# Designing a binder for uroporphyrinogen-III synthase

The target is uroporphyrinogen-III synthase from Rhizorhapis.

Target sequence: MTFPLLILRAEPGASATASRAAKLGLSAIRYPLFDVRPCVWEPPDPANFDAMLLTSANAVRYGGRDLGLYKHLPVYAVGEATALAARQEGFQIARVGHSGVQAISDFMGQRAHARVFHPAGRDRKDFNPGSVMMVPRCVYEAVEAGTAEGLAAVLPIEAVALLHSPRGAVRLARLVPMIERRRLHLAAISPAVLDAAGVGWASGDWSTQPRDEALLALAASLCK

Starting binder sequence: MEEKKTYKFYYENDDEEYDYIEVEATESEAEEIVEFLKEFFKGHKDVIFRAYENGERGKYFSSN

The predicted pose of the binder on its target:
Amino acid sequence: MTFPLLILRAEPGASATASRAAKLGLSAIRYPLFDVRPCVWEPPDPANFDAMLLTSANAVRYGGRDLGLYKHLPVYAVGEATALAARQEGFQIARVGHSGVQAISDFMGQRAHARVFHPAGRDRKDFNPGSVMMVPRCVYEAVEAGTAEGLAAVLPIEAVALLHSPRGAVRLARLVPMIERRRLHLAAISPAVLDAAGVGWASGDWSTQPRDEALLALAASLCK
Amino acid sequence: MEEKKTYKFYYENDDEEYDYIEVEATESEAEEIVEFLKEFFKGHKDVIFRAYENGERGKYFSSN
Repeated sequence: MTFPLLILRAEPGASATASRAAKLGLSAIRYPLFDVRPCVWEPPDPANFDAMLLTSANAVRYGGRDLGLYKHLPVYAVGEATALAARQEGFQIARVGHSGVQAISDFMGQRAHARVFHPAGRDRKDFNPGSVMMVPRCVYEAVEAGTAEGLAAVLPIEAVALLHSPRGAVRLARLVPMIERRRLHLAAISPAVLDAAGVGWASGDWSTQPRDEALLALAASLCK
Repeated sequence: MEEKKTYKFYYENDDEEYDYIEVEATESEAEEIVEFLKEFFKGHKDVIFRAYENGERGKYFSSN
């Protein structure tokens, strides 16, 4: 293994990926292209809701003390990482989508006039499936981090860049001049993420599964 | 009759953190689930769904 990894995802994910890479004997440089931070938000009256929907562990992580006002509500978590984070903070998980997206769909379809609190990230639209009314609040946001100059200062002669999102791929492409792209091999979590990075890179591929373990296995193969 | 397979639906949120949903489904059922997830997450930025069958690198669906 001759090329270090370049870890570009936001914290805490960047540190988690670095830890996994270290356990595999892979050298890594962390340079997150986004920072996640809490939003200021006004809590709606908890008595008005039948349930709370969580679509990101970051809603729990950054929602602040006022999120505790909703601990009496049954919580629906779309995925397993979100459910784990919520349980660790004392929320009552009613359903996790891994046993069936149908279970979430059935809840929403069975409750006429159900009102669901959705603490979420900044970039979302109102969404009212069936007879359910979703009441959103922005409790966290991702803001751009890093600079072209800062990235160039830490960039090795050759590296494998790990790409975890289309937004991250686009930002990497903005920060790395075309002539420098030949120094980076891209390991992307998906083909859409790889496509978002555009052209000019030394190489690129996507992992067999959208998991850090599979991404790191791909990255290790690209270092050769 | 369609064979049931393991499908994992991965998505990324605003913070580049991945989460997933895993179901046993036929291909027709997996397509219906994807259409539901696209509608459910309509308007969310950087949401990517990828459905995998039996560990293959093959089928995926993207909302972006």

Both the structures and the outcomes below were computed from models of the binder and target together; none was measured.

## Helix 1 and the loop at 46

Trial 1 made F40L/D46E in the starting design, the first baseline. The result was a predicted gain, and both swaps were carried forward. Position 40 sits on the binder's helix 1, where Phe40 had touched the target's Leu53, Val78, Met108 and Phe127. Leu40 kept only Met108 and Phe127. In the loop, Asp46 had no lasting contact, and Glu46 just grazed the target's Ser190. Elsewhere, the binder's Glu12 and Glu16 settled against the target's Pro166. These mixed changes leave the cause of the gain open.

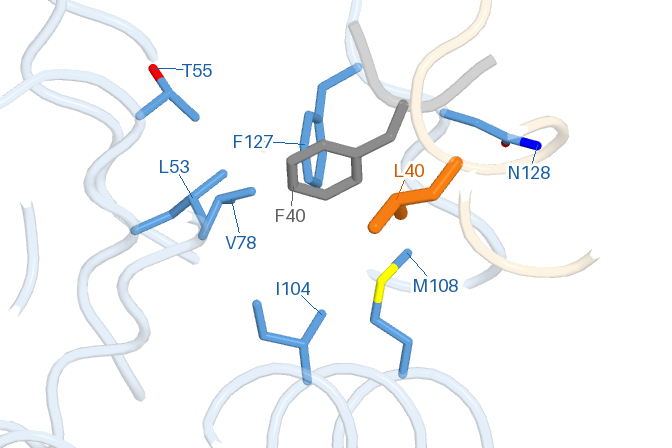
Close-up of F40L, with the old side chain gray, the new one orange, and target residues including Leu53, Val78, Met108 and Phe127 blue. Only one of the repeated predictions is pictured each time, with dashes for its possible hydrogen bonds; only those that persist from model to model count as bonds in the text.

## Strand 2 and the loop before it

Trial 2 combined D19T/E22Y/E39Q. A large predicted loss followed, so the baseline stood. Asp19, on the binder's strand 2, had hydrogen-bonded to the backbone of the target's Glu80, Ala81 and Thr82, and to Thr82 itself, while resting against Gly79 and Ala81. Glu22 and Glu39 had made only passing contact. With the swaps in place, the model no longer settled on a reliable placement for the binder. Uncharged Thr19 was probably a poor stand-in for Asp19's hydrogen bonding, but the trial does not separate the three swaps.

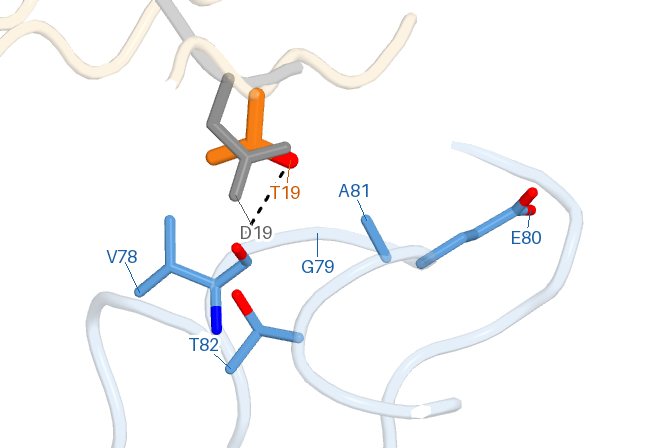
Close-up of D19T, with the target's Val78, Gly79, Glu80, Ala81 and Thr82.

Trial 3 brought D14E/E22T/L37Y. It gave a predicted gain, and all three swaps joined the baseline. In the loop before strand 2, Glu14 kept Asp14's hydrogen bond to the target's Thr55 and its contact with Arg124, but gave up a bond to the backbone of Lys125. Thr22 grazed Glu80 much as Glu22 had. On helix 1, Leu37 had no lasting contact, whereas Tyr37 hydrogen-bonded to the backbone of the target's Val78 and His98 and lay against His98. Tyrosine's polar hydroxyl, absent from leucine, may have contributed.

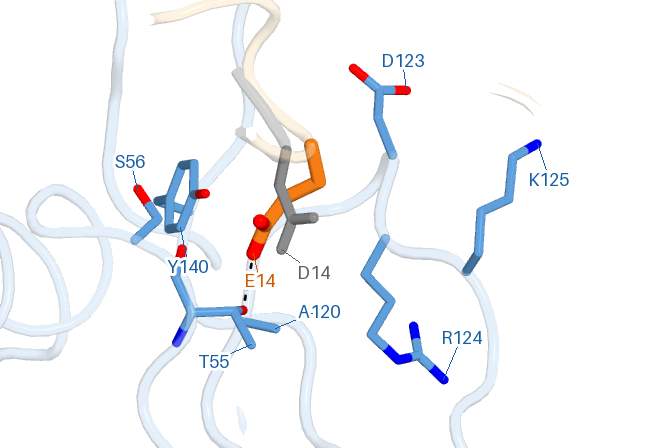
Close-up of D14E, with target residues including Thr55, Arg124, Lys125 and Tyr140.

Trial 4 tested E16G/V23S/K42G/R57K. Again there was a predicted gain, and the four swaps were kept. On strand 2, Glu16 had lain against the target's Pro166 and Arg167 and hydrogen-bonded to Arg167's backbone; Gly16 only skimmed that area. Position 23 had no lasting contact before or after, and position 42 merely grazed the target's Lys125 in both forms. In the loop near the binder's C-terminus, Arg57 had formed a salt bridge with the target's Asp205 and contacts with Trp206 and Thr208, all missing with Lys57. The contacts do not explain why the design improved.

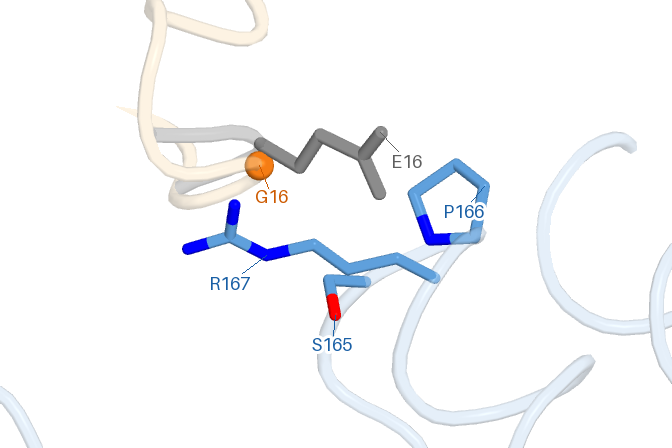
Close-up of E16G, with the target's Ser165, Pro166 and Arg167.

## Strand 1 against the target's loops

In trial 5 the swaps were Y10F/Y11F/E39D. The prediction was a gain, and all three entered the baseline. Phe10, on the binder's strand 1, kept Tyr10's contacts with the target's Pro210 and Arg211 and added Gln209. Phe11 stayed against Val78 and Gly79 but lost Tyr11's hydrogen bond to Gly79's backbone. On helix 1, Asp39 gained a hydrogen bond from its own backbone to the target's Lys125. Less polar rings on strand 1 may suit these packed contacts, though the trial cannot divide credit among the swaps.

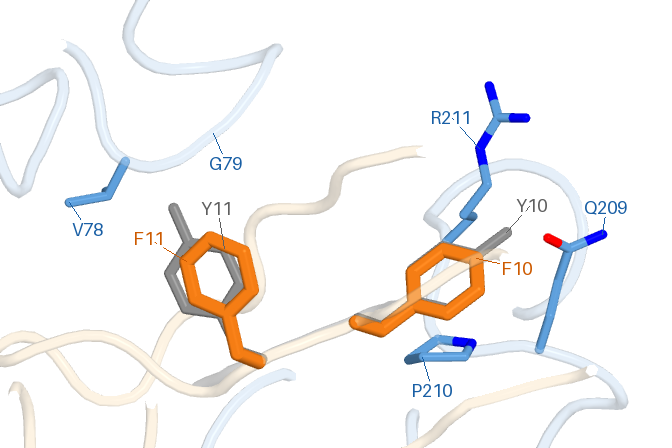
Close-up of Y10F and Y11F, with the target's Val78, Gly79, Gln209, Pro210 and Arg211.

## The helix 1 face

Trial 6 introduced F36W/Y37L/E46G. This was a predicted loss, and the baseline was unchanged. Phe36 had touched the target's His98, Val101 and Phe127; Trp36 reached Val78 and Gly97 as well as His98 and Val101, but no longer Phe127. Leu37 lost Tyr37's hydrogen bonds to the backbone of Val78 and His98, and Gly46 lost Glu46's bond to Ser190. Neither Leu37 nor Gly46 has a polar side chain to restore those bonds, a likely part of the loss.

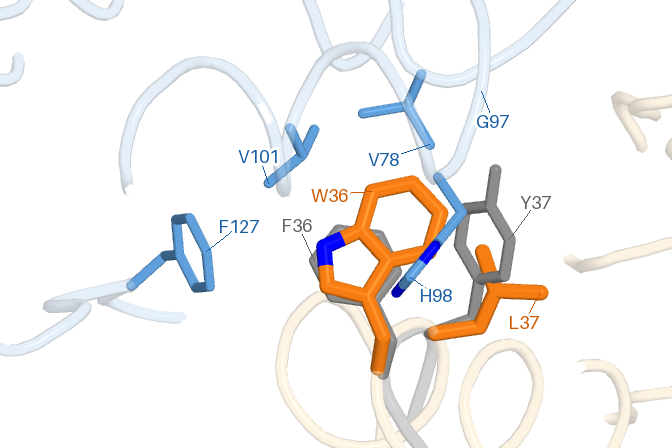
Close-up of F36W and Y37L, with the target's Val78, Gly97, His98, Val101 and Phe127.

Trial 7 paired a strand 1 swap with two on helix 1: E12Q/D39V/L40H. The model returned a predicted loss, and none was kept. Gln12 stayed against the target's Pro166, as Glu12 had. Val39 lost the backbone hydrogen bond to Lys125 and only grazed it. His40 held on to Phe127 but not to Thr55 or Val78. The binder's Glu14 gained hydrogen bonds to Gly121's backbone and to Tyr140, without rescuing the design. Histidine's polarity probably suited the hydrophobic surroundings of position 40 less well than leucine.

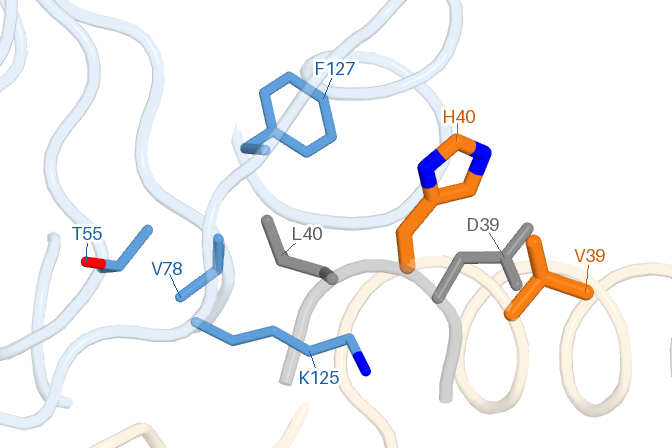
Close-up of L40H and D39V, with the target's Thr55, Val78, Lys125 and Phe127.

## Strand 3 and the start of helix 1

Trial 8 made E31R/I48L. There was no real predicted change, and the baseline stayed as it was. Position 31, on helix 1, had no lasting contact with the target as either Glu or Arg, which fits its apparent tolerance. On strand 3, Ile48 had grazed the target's Ser190 and Pro210, while Leu48 settled against Pro191 and Pro210. The binder's Glu46 also picked up contacts with Pro191 and Ala192. These additions brought no predicted benefit.

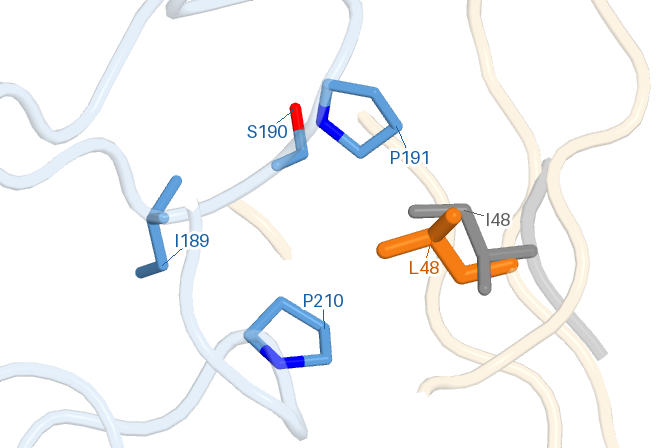
Close-up of I48L, with the target's Ile189, Ser190, Pro191 and Pro210.

## Strand 1 and helix 1 together

Trial 9 tried K8I/L40E. The outcome was a predicted loss, and neither swap was carried forward. Lys8, on strand 1, had sat near the target's Arg211, also positively charged; Ile8 removed that clash of charge but made no lasting contact. Glu40 retained Phe127 and lost Thr55 and Val78. The binder's Glu46 and Tyr60 also lost their contacts with Ser190 and Gln209. A negative charge at position 40, beside hydrophobic target residues, is a plausible reason for the loss.

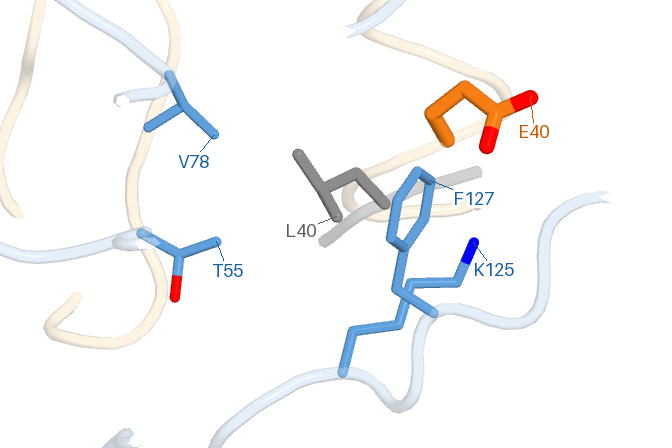
Close-up of L40E, with the target's Thr55, Val78, Lys125 and Phe127.

Trial 10 carried F10Y/N13D/Y37L. A large predicted loss left the baseline in place. Tyr10 kept the target's Pro210 and Arg211 but not Gln209. Position 13 touched Thr55 and Ser56 only lightly in both forms. Leu37 again lacked Tyr37's hydrogen bonds to the backbone of Val78 and His98. The modelled binder also moved, and Glu12 came away from Pro166. Loss of the Tyr37 hydroxyl may have mattered, but the swaps were not tested separately.

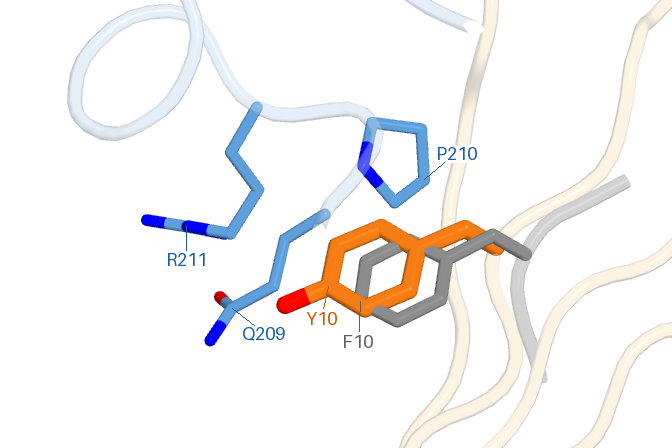
Close-up of F10Y, with the target's Gln209, Pro210 and Arg211.

## Strand 2 and the C-terminal loop

For trial 11 the pair was D19T/Y60S. It produced a large predicted loss, and the baseline held. Thr19 only brushed the target's Gly79, Glu80 and Ala81, with none of Asp19's hydrogen bonds. In the C-terminal loop, Tyr60 had hydrogen-bonded to and lain against Gln209; Ser60 had no lasting contact. The much smaller serine probably could not replace Tyr60's contact, so either swap could have contributed.

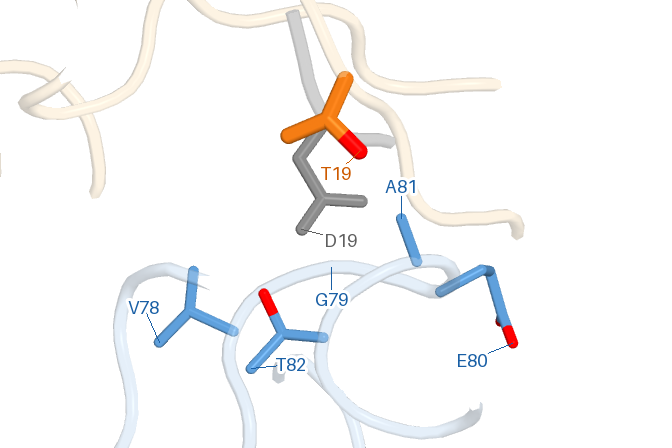
Close-up of D19T, with the target's Val78, Gly79, Glu80, Ala81 and Thr82.

## The aromatic and acidic positions of helix 1

Trial 12 combined E12K/F36L/D39K. The result was a large predicted loss, and no swap was kept. In the baseline, Glu12 lay against the target's Pro166, Phe36 against His98, Val101 and Phe127, and Asp39 hydrogen-bonded through its backbone to Lys125. The model gave no dependable placement for the variant, so its new contacts cannot be read. Lys39 would bring a positive charge towards the target's Lys125, one likely source of trouble.

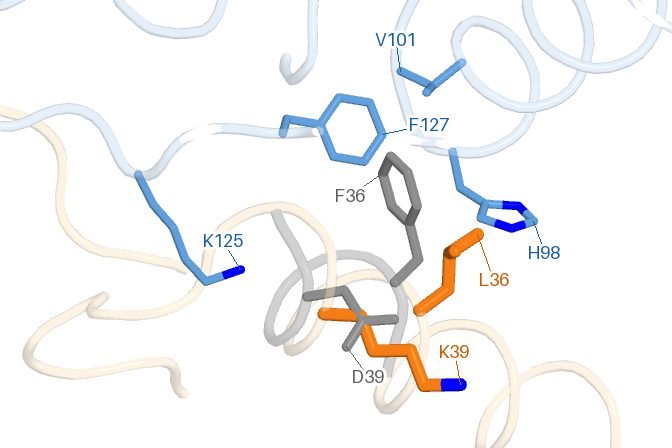
Close-up of F36L and D39K, with the variant laid onto the earlier design's pose and the target's His98, Val101, Lys125 and Phe127 drawn.

Trial 13 made K8R/F36K. This too was a large predicted loss, and the baseline remained. Arg8 kept a positive charge near the target's Arg211, just as Lys8 had. Lys36 lost every lasting contact made by Phe36, and the modelled binder shifted. A charged, non-aromatic side chain is probably a poor replacement for Phe36 beside Val101 and Phe127, though K8R was present too.

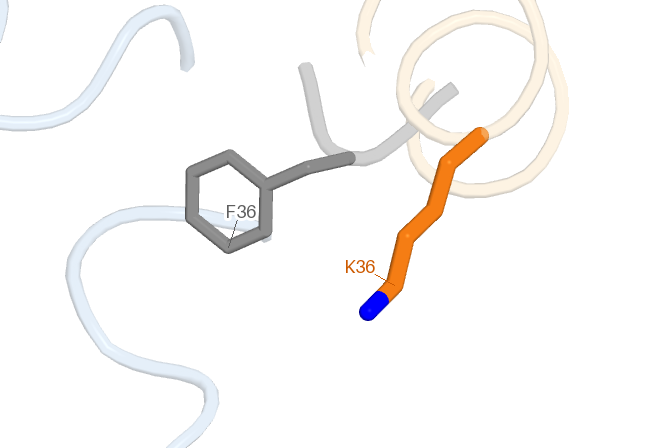
Close-up of F36K, with the old binder laid onto the new pose and no target residue close enough to be drawn.

## The acidic loop, strand 2 and the C-terminal loop

Trial 14 tested D15E/E17D/Y37D. It ended in a large predicted loss, with the baseline retained. Glu15 preserved Asp15's hydrogen bonds to the target's Ser56, Asn58 and Tyr140, along with its backbone bond to Arg167. Asp17 lost Glu17's salt bridge with Arg9. Asp37 grazed His98 and Ser99 without Tyr37's hydrogen bonds. Aspartate's shorter side chain may explain the lost salt bridge, but not necessarily the whole result.

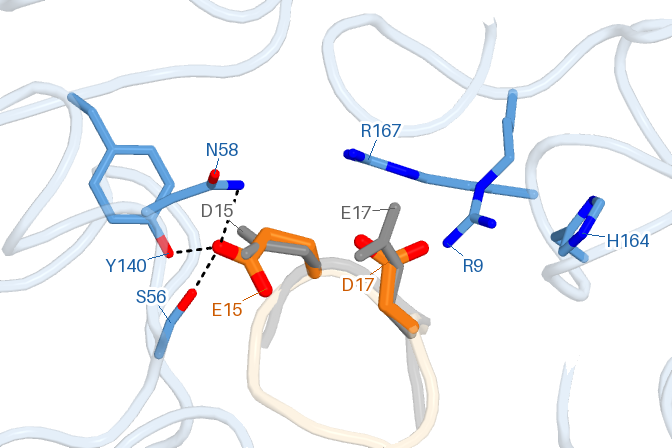
Close-up of D15E and E17D, with target residues including Arg9, Ser56, Asn58, Tyr140 and Arg167.

Trial 15 joined F10Y/E17Y/Y18N/Y60R. A large predicted loss followed, and the baseline was not replaced. Tyr10 lost contact with the target's Gln209. Tyr17 gave up the salt bridge with Arg9, which its uncharged side chain could not form. Asn18 lost Tyr18's hydrogen bond to Ser190 and its firm contacts with Ile189 and Pro210. Arg60 traded Gln209 for a hydrogen bond to Thr208's backbone. Which swap did most harm is unresolved.

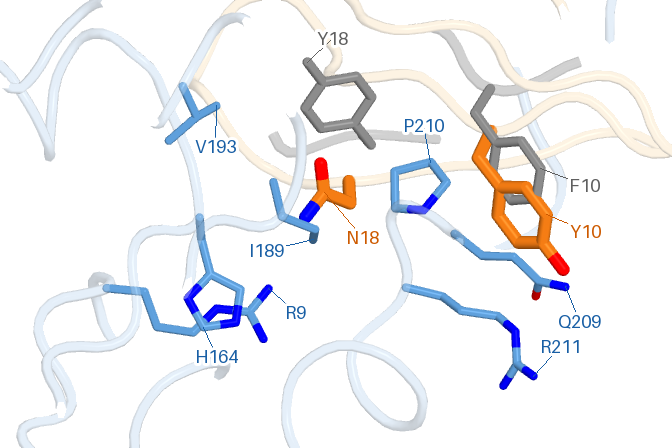
Close-up of Y18N and F10Y, with target residues including Arg9, Ile189, Gln209, Pro210 and Arg211.

## The whole interface

The best design overall was the one from trial 5, a large predicted gain over the start. It combines Y10F/Y11F/D14E/E16G/E22T/V23S/L37Y/E39D/F40L/K42G/D46E/R57K.

Final binder sequence: MEEKKTYKFFFENEDGEYDYITSEATESEAEEIVEFYKDLFGGHKEVIFRAYENGEKGKYFSSN

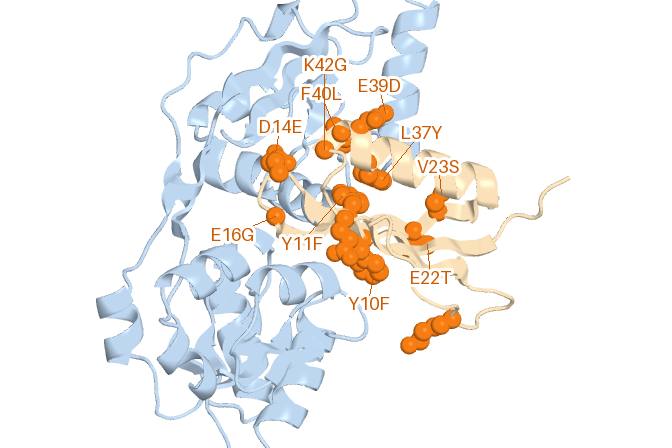
The whole final complex, with the target pale blue, the binder pale orange, and side chains that differ from the start as orange spheres.

## What this target wants from a binder

The predictions favor a hydrophobic helix 1 face: Phe at 36 and Leu at 40, near the target's Val78 and Phe127. Polar or charged replacements there are best avoided. Tyr37 is favored for its bonds to the backbone of Val78 and His98; Leu and Asp both accompanied losses. At 39, an acid near the target's Lys125 looks preferable to Val or Lys.

On strand 2, Asp19 is the residue to keep for its bonds to the 80–82 backbone, with Glu17 facing Arg9 and Tyr18 near Ser190. On strand 1, Phe10 looks preferable to Tyr, though its contacts differ little. Glu46 and Tyr60 add polar contacts to Ser190 and Gln209.

Positions 31 and 48 appear tolerant, while position 8 remains unsettled. Because every trial combined swaps, these are leanings rather than isolated effects, and more contacts did not always mean a better prediction.